The target is a bacterial S-adenosylmethionine tRNA ribosyltransferase, possibly a single domain of it.

Target sequence: MGTLEDMVIAACVLEMARERGPGKTLCPSEVARRLDPEDWEPLMPRVRLAAAKLAAERKVRVTQQGVEVDPLLVSGPFRIGVVAAE

Starting nanobody (VHH), numbered sequentially rather than by an antibody scheme: QVQLQESGGGLVQAGGSLRLSCAASGSLSDFLYFGWYRQAPGKQRELVAVIINREAEYADSVKGRFTISRDNAKNTVYLQMDSLRPEDTAVYYCNAVRKSNVRAGYWGQGTQVTVSS

In silico complex, binder last:
């Protein structure tokens, strides 16, 4: 496991959400696998934290079962998507 | 083998601007990400900006002043530095990581940026 910057993780979350597009989502493990396919599981806590920070900045939307949640307050799997235009 | 070449550094007064360039010897699409690091004397090298395709992230110390961008046709990544401060004085390094081997990074030789008060 090499040194991986949190800023790279955040940029990857943003880009993959953009790639997925409106109305669709991805899970944190997809980001981790993009960043380190051979050893992605240890990145999972850092990916989840990056998603939470970006959601607080309103740059992504985090959901569980289709409902927007605060990823710092919920347990279990969540999904990441683009912020819908209003 | 990939080579990265930085240019555009120099001496500038506080409040001024510089644009750094990083020319890659191959297609930018082969890379997972590009980053700009800087290292001031006696300090650790720090990441200041990163770009993955169209998305960028910045260190808090440079947000709103620095902009990373890319030009695929020229195989070049840029760092536009505005509102420069003396604390931005450092050697700036271009960095890239390939999609085919995320564990091996490529680095340029660096370009000096000196901001006088």
């Amino acid at each position: 496991m090499g040194t991986l910057e949190d800023m790279v993780i955040a940029a990857c979350v943003l880009e993959m959400a953009r790639e997925r597009g409106p109305g669709k989502t991805l899970c944190p493990s997809e980001v981790a696998r993009r960043l380190d396919p051979e050893d992605w599981e240890p990145l999972m806590p850092r990916v989840r934290l990056a998603a939470a920070k970006l959601a607080a900045e309103r740059k992504v939307r985090v959901t569980q079962q289709g409902v927007e949640v605060d990823p710092l307050l919920v347990s279990g799997p969540f999904r990441i998507g683009v912020v819908a235009a209003e | 083998q990939v080579q990265l070449q930085e240019s555009g550094g120099g001496l500038v007064q506080a409040g001024g601007s510089l644009r750094l360039s990083c020319a890659a010897s191959g297609s930018l699409s082969d890379f997972l990400y590009f980053g700009w690091y800087r290292q001031a004397p006696g300090k650790q090298r720090e990441l200041v900006a990163v770009i993955i395709n169209r998305e960028a992230e910045y260190a808090d110390s440079v947000k709103g002043r620095f902009t990373i961008s890319r030009d695929n046709a020229k195989n070049t990544v840029y760092l536009q530095m505005d509102s420069l401060r003396p604390e931005d004085t450092a050697v700036y390094y271009c960095n890239a990581v390939r999609k085919s081997n995320v564990r091996a990074g490529y680095w340029g030789q660096g370009t000096q940026v000196t901001v006088s008060s």

All structures and effects described here come from computational prediction, and no binding was measured.

The first trial, R54G in the nanobody's CDR2, is predicted to weaken binding greatly. Arg54 lies against the target's Arg18, despite their shared positive charge. Glycine removes both the charge and the packing surface, and the variant has no reliable docked position. The starting design remains the running best.

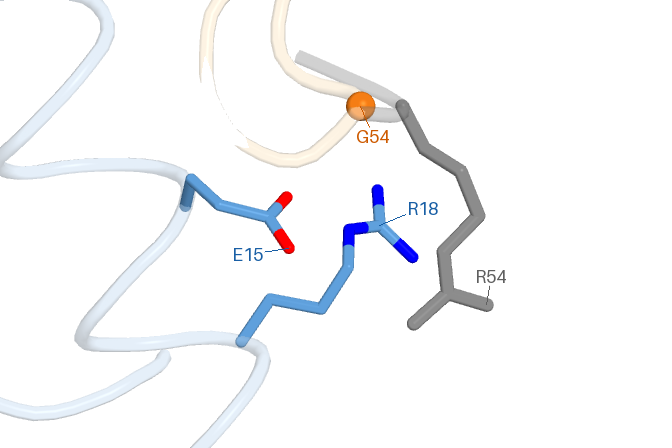
R54G laid onto the earlier design's pose near Glu15 and Arg18, with the old side chain gray, the new one orange and target residues blue. Dashes in these pictures mark polar contacts in a single prediction; the description keeps to bonds found in a majority of the models.

A59I, also in CDR2, is predicted to be neutral. Ala59 only grazes the target's Met7, whereas isoleucine packs against it. Meanwhile the binder's framework residue Tyr37 loses its packing on the target's Glu5, which may offset the gain. The mutation is not kept.

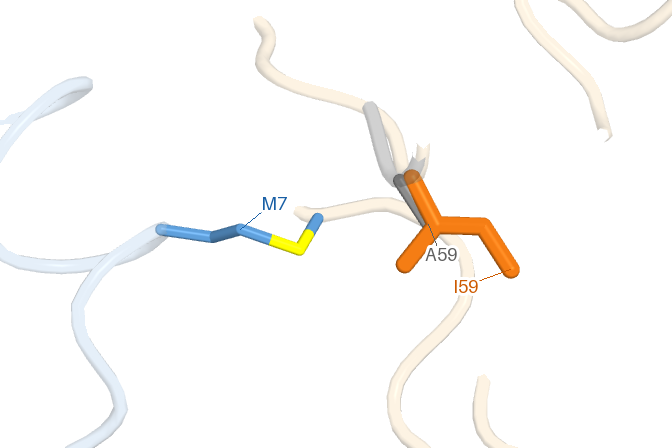
A59I beside the target's Met7.

L32P in CDR1 makes a much poorer predicted binder. Leu32 rests on the target's Arg34 and Leu35. Proline makes no consistent contact, and the nanobody docks differently. Both the lost hydrophobic reach and proline's constraint on the loop backbone could contribute.

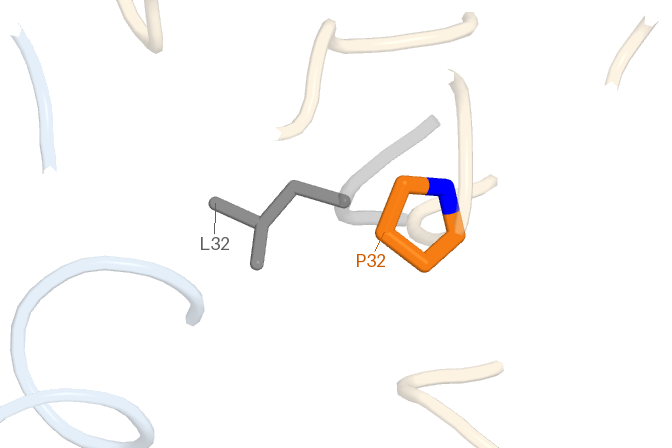
L32P, with the old binder laid onto the new pose and no target residue close enough to draw.

With I52H in CDR2, predicted binding is far weaker. Ile52 packs on Ala11, Cys12 and Glu15 of a target helix, and no convincing complex emerges with histidine. A polar ring is probably a poor fit against the small, largely nonpolar side chains of Ala11 and Cys12.

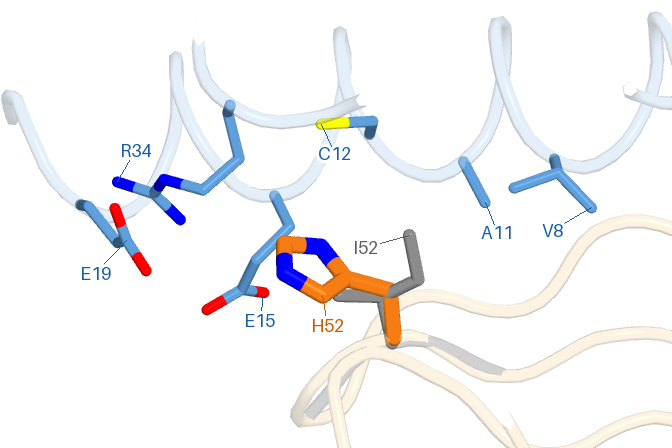
I52H laid onto the earlier design's pose, near the target's Ala11, Cys12 and Glu15.

R54E is expected to reduce affinity sharply. Glutamate might seem a natural partner for the target's Arg18, on which Arg54 packs, yet the variant cannot be placed with confidence. One possible reason is that it adds negative charge near the target's Glu15 and the binder's own Glu55.

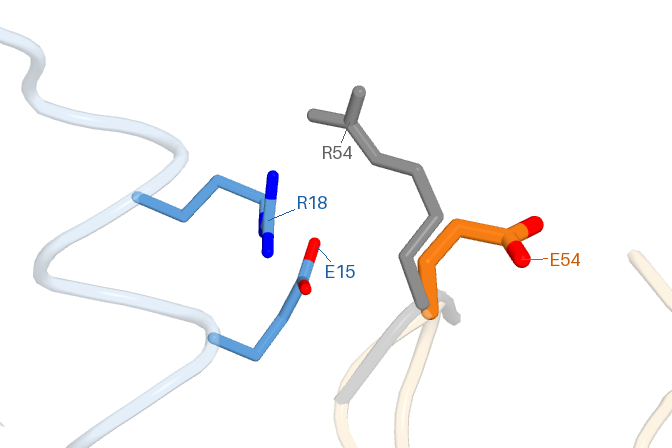
R54E laid onto the earlier design's pose, beside the target's Glu15 and Arg18.

N53G in CDR2 is predicted to strengthen binding. Asn53 hydrogen-bonds to the target's Glu15 and packs against it, while glycine hardly reaches it. In exchange, the backbone of the binder's Arg54 gains a hydrogen bond to Glu15. Glycine's small size and flexibility may let the loop settle into a better fit around this carboxylate. The N53G design becomes the running best.

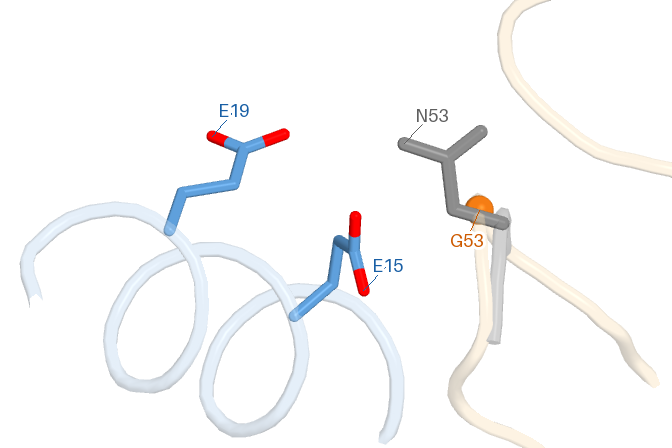
N53G with the target's Glu15 and Glu19.

On this new background, R54K leaves predicted binding essentially unchanged. Like arginine, lysine packs on the target's Arg18 and keeps the backbone hydrogen bond to Glu15. A long, positively charged side chain seems sufficient, with no special need for the guanidinium group. The running best retains Arg54.

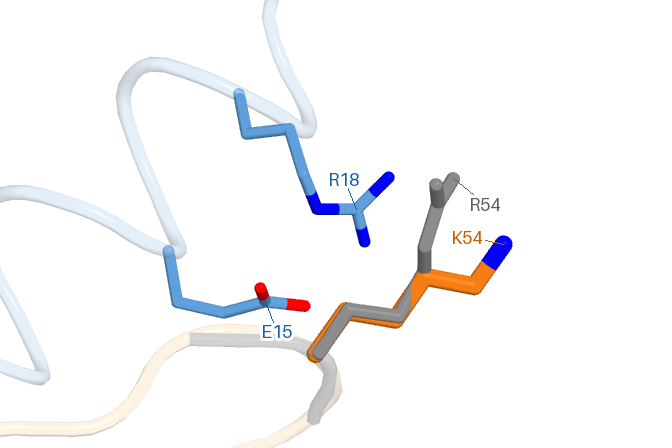
R54K next to the target's Glu15 and Arg18.

G53A is predicted to be deleterious. Alanine packs on the target's Glu15, which Gly53 only brushes, so here more contact accompanies a poorer result. Even a methyl group may crowd the loop or restrict a backbone shape that glycine adopts easily.

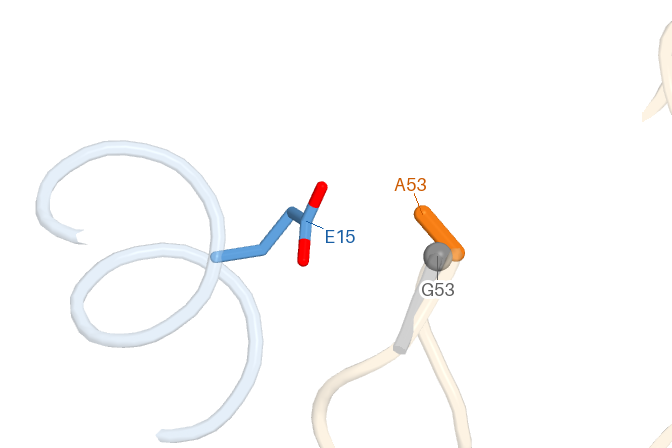
G53A against the target's Glu15.

R54M gives a poorer predicted binder. Methionine preserves the packing on the target's Arg18 and the backbone hydrogen bond to Glu15, and it removes the pairing of like charges, so the contacts alone do not explain the decline. Taken with the glycine, glutamate and lysine variants, it suggests that positive charge is useful here, perhaps because Glu15 is close.

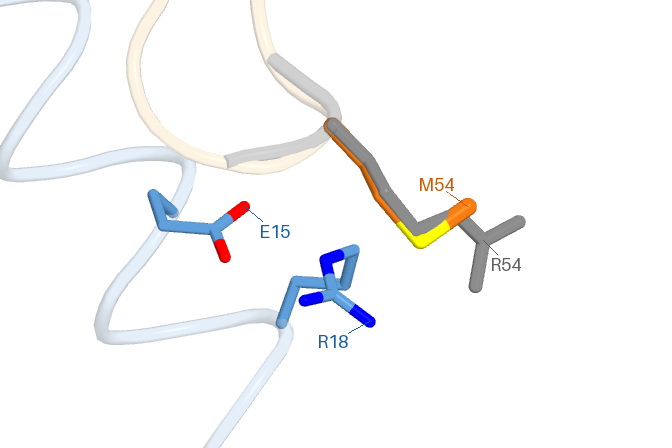
R54M alongside the target's Glu15 and Arg18.

R103Q in CDR3 is expected to reduce affinity substantially. Arg103 forms a salt bridge with Asp36 in an acidic target loop, whereas uncharged glutamine packs on the target's Gly2 instead. The binder's Val102 gains contact with Leu35, but its Leu32 loses Arg34 and its Tyr37 no longer packs on Glu5. The salt bridge may therefore help position a wider part of the interface.

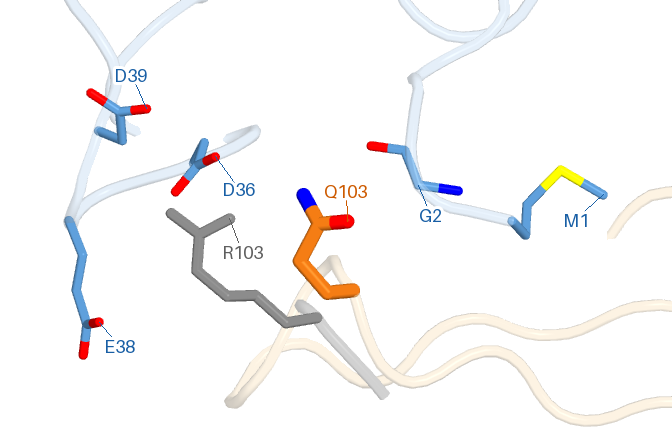
R103Q with target residues including Gly2, Asp36, Glu38 and Asp39.

Predicted binding is much weaker with G105L, also in CDR3. Gly105 has no consistent contact with the target, yet the leucine variant finds no dependable binding mode. No direct contact accounts for this, though the loop may need glycine's flexibility or lack room for a large side chain.

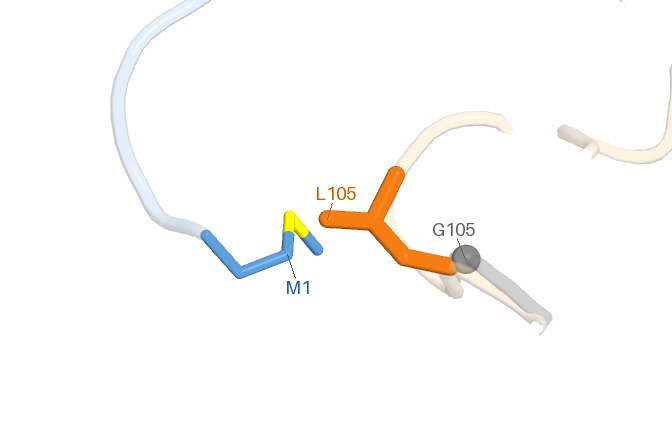
G105L laid onto the earlier design's pose, near the target's Met1.

G53D is predicted to be strongly deleterious. Gly53 sits at the edge of contact with the target's Glu15, and with aspartate the docking becomes uncertain. Repulsion between the two carboxylates plausibly adds to the cost of having any side chain here, a cost that asparagine and alanine also suggest.

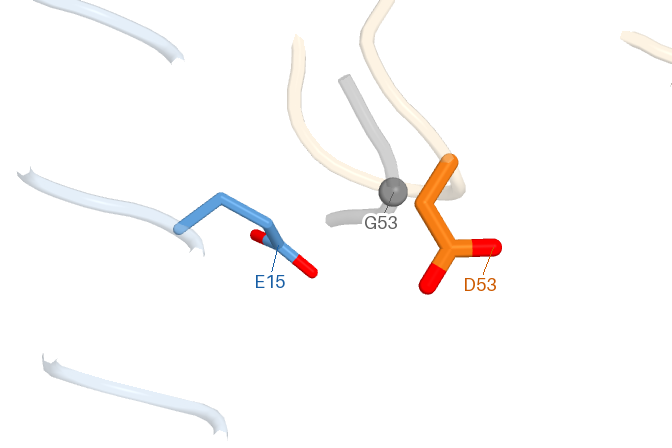
G53D near the target's Glu15.

I52V yields a better predicted binder. Valine packs on the same target residues as isoleucine, Ala11, Cys12 and Glu15, so no new contact explains the gain. It is still hydrophobic and beta-branched but one carbon smaller, which may ease a tight fit against the helix and would agree with the histidine result. The running best now carries both I52V and N53G.

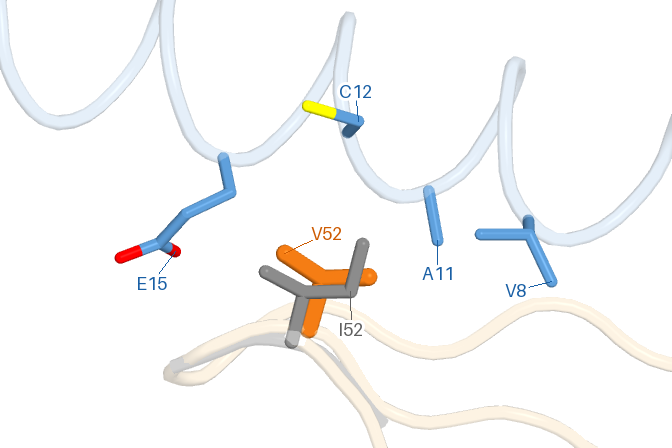
I52V facing the target's Val8, Ala11, Cys12 and Glu15.

V102F in CDR3 is predicted to weaken binding. Val102 packs on the target's Leu35 and Asp36, and phenylalanine keeps both while also reaching Leu4. The binder's Glu55 gains a salt bridge to Arg18 as well. These additions give no clear reason for the loss, although the ring may be too bulky to fit without strain. Val102 stays.

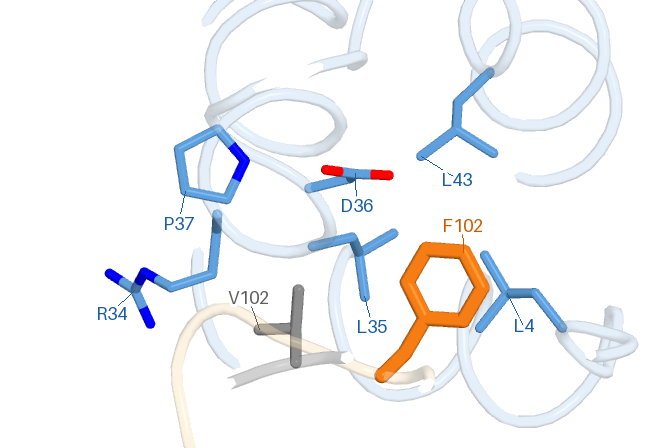
V102F among target residues including Leu4, Leu35 and Asp36.

E55S in CDR2 has no appreciable effect on predicted binding. Glu55 packs on the target's Leu14, Glu15 and Arg18, with its negative charge close to that of Glu15. Serine removes this repulsion, still packs on Leu14 and Glu15, and hydrogen-bonds with Glu15 and Arg18. However, the binder's Glu57 loses contact with Leu14, and its Lys63 comes near the target's like-charged Lys53. The gains and losses appear to cancel, and the running best keeps Glu55.

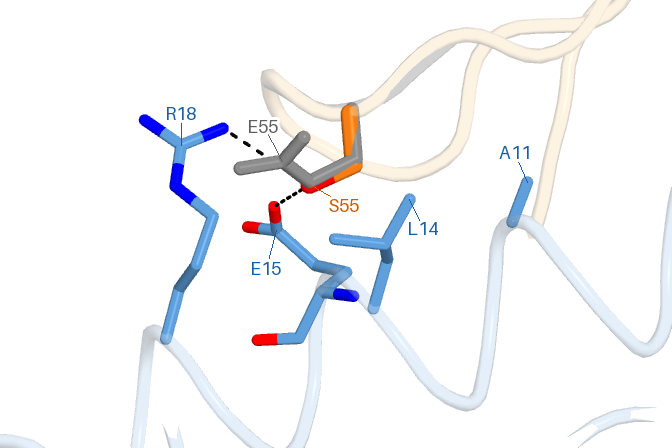
E55S with the target's Ala11, Leu14, Glu15 and Arg18.

A56L in CDR2 is predicted to weaken binding markedly. Ala56 just skims the target's Leu14, and leucine makes no steady contact at all. The binder's Glu57 loses its packing on Ala10 and Leu14, and its Tyr37 loses the hydrogen bond to Glu5, although Glu55 gains a salt bridge to Arg18. The larger residue seems to disturb how the nanobody sits along the helix.

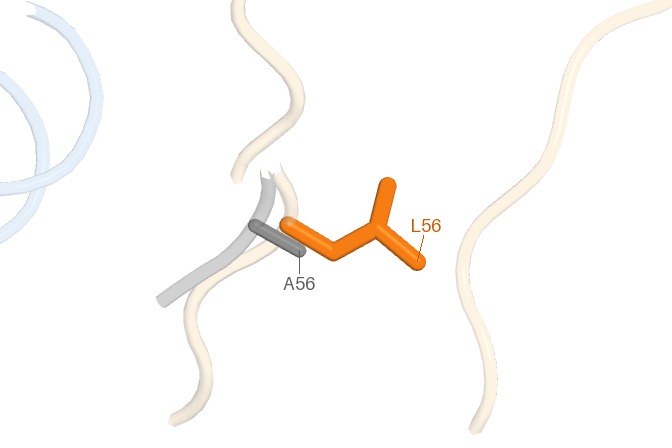
A56L, with no target residue near enough to be drawn.

L32H is expected to reduce affinity. Histidine keeps Leu32's packing on the target's Arg34 and adds a hydrogen bond to that residue's backbone, but it gives up Leu35. Since proline also loses Leu35, the hydrophobic contact between the two leucines is probably worth more than the new polar one.

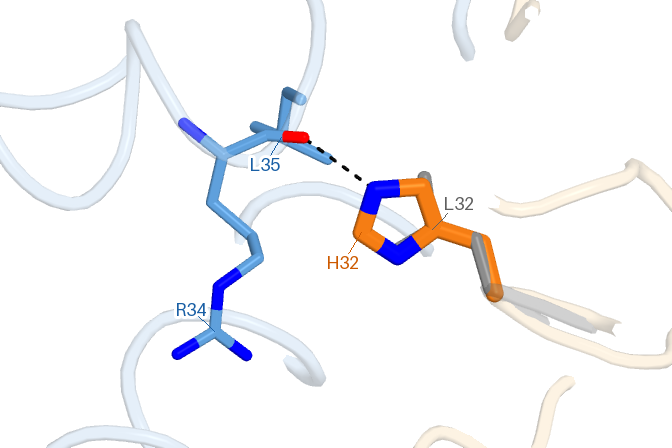
L32H beside the target's Arg34 and Leu35.

Y33Q in CDR1 produces a far poorer predicted binder. Tyrosine and glutamine both pack on the target's Val8, but a flexible amide probably covers this hydrophobic side chain less well than an aromatic ring. The hydrogen bond from the binder's Tyr37 to Glu5 also disappears, and a new salt bridge from its Glu55 to Arg18 does not compensate.

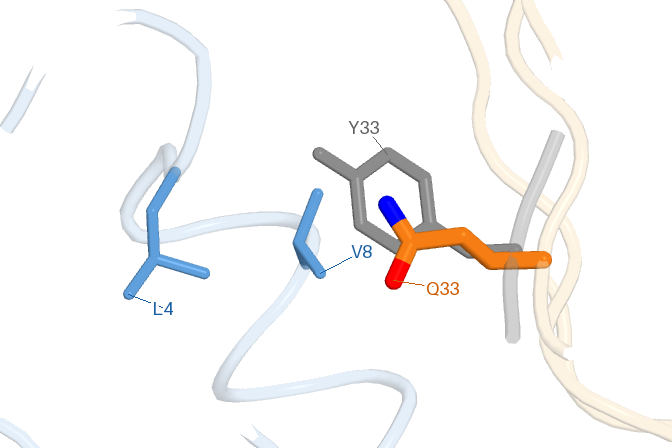
Y33Q with the target's Leu4 and Val8.

With E55Y, predicted binding is a great deal weaker. Tyrosine packs on the target's Leu14, Glu15 and Arg18 as glutamate does, without the like charge beside Glu15. Yet the binder's Glu57 loses Leu14, and its Tyr37 loses the hydrogen bond to Glu5. Because serine is tolerated, bulk is a likelier cause than loss of charge. The mutation is not carried forward.

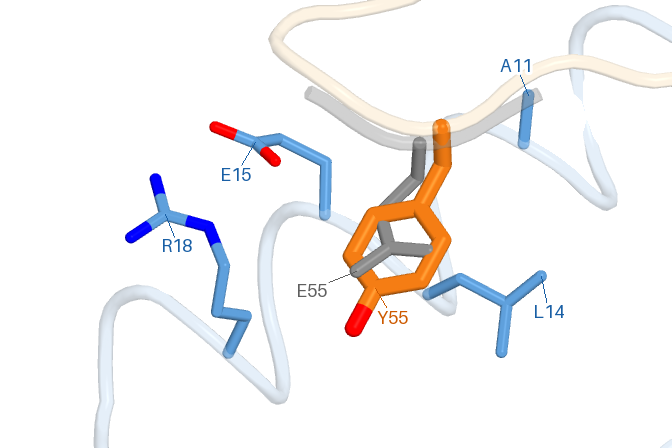
E55Y next to the target's Ala11, Leu14, Glu15 and Arg18.

The best design overall carries N53G and I52V. Its interface is modelled with confidence, and its predicted binding is much stronger than that of the starting nanobody.

Final sequence: QVQLQESGGGLVQAGGSLRLSCAASGSLSDFLYFGWYRQAPGKQRELVAVIVGREAEYADSVKGRFTISRDNAKNTVYLQMDSLRPEDTAVYYCNAVRKSNVRAGYWGQGTQVTVSS

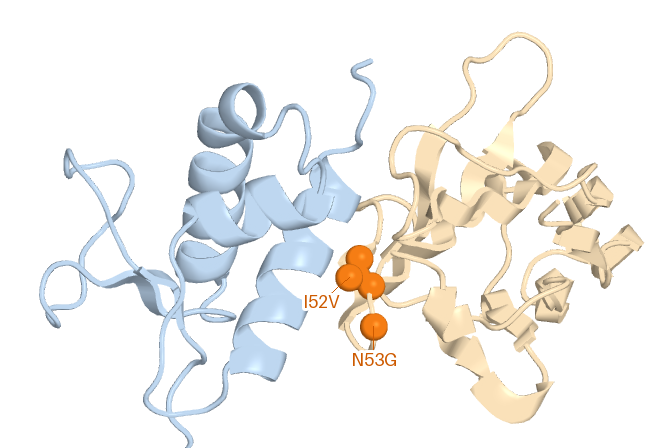
The whole final complex, with the target pale blue, the binder pale orange and the side chains that differ from the start as orange spheres.

The predictions favor a binder that fits closely along the target helix running from Met7 to Arg18. A compact hydrophobic residue, valine among those tried, suits binder position 52 over Ala11 and Cys12. Glycine is preferred at 53, where it accompanies a hydrogen bond from the backbone of residue 54 to the target's Glu15. Position 54 favors arginine or lysine despite the nearby Arg18, position 55 accepts glutamate or serine, and position 33 favors an aromatic tyrosine over glutamine against Val8. At the target's Arg34 to Asp36 stretch, the preferred binder residues are leucine at 32, valine at 102 and a salt-bridging arginine at 103.

The binder's Leu47 and Val50 also cover the target's Met7, its Glu57 pairs with the target's Lys59, and its Tyr37 hydrogen-bonds to Glu5. None of these binder residues is mutated, so their importance is inferred, though loss of the Tyr37 hydrogen bond repeatedly accompanies much weaker predicted binding.

The predictions argue against acidic residues at binder positions 53 and 54, proline or histidine at 32, and bulkier side chains at 52, 55, 56, 102 and 105. For this target they reward trimming CDR2 to fit the helix more than adding side-chain contacts.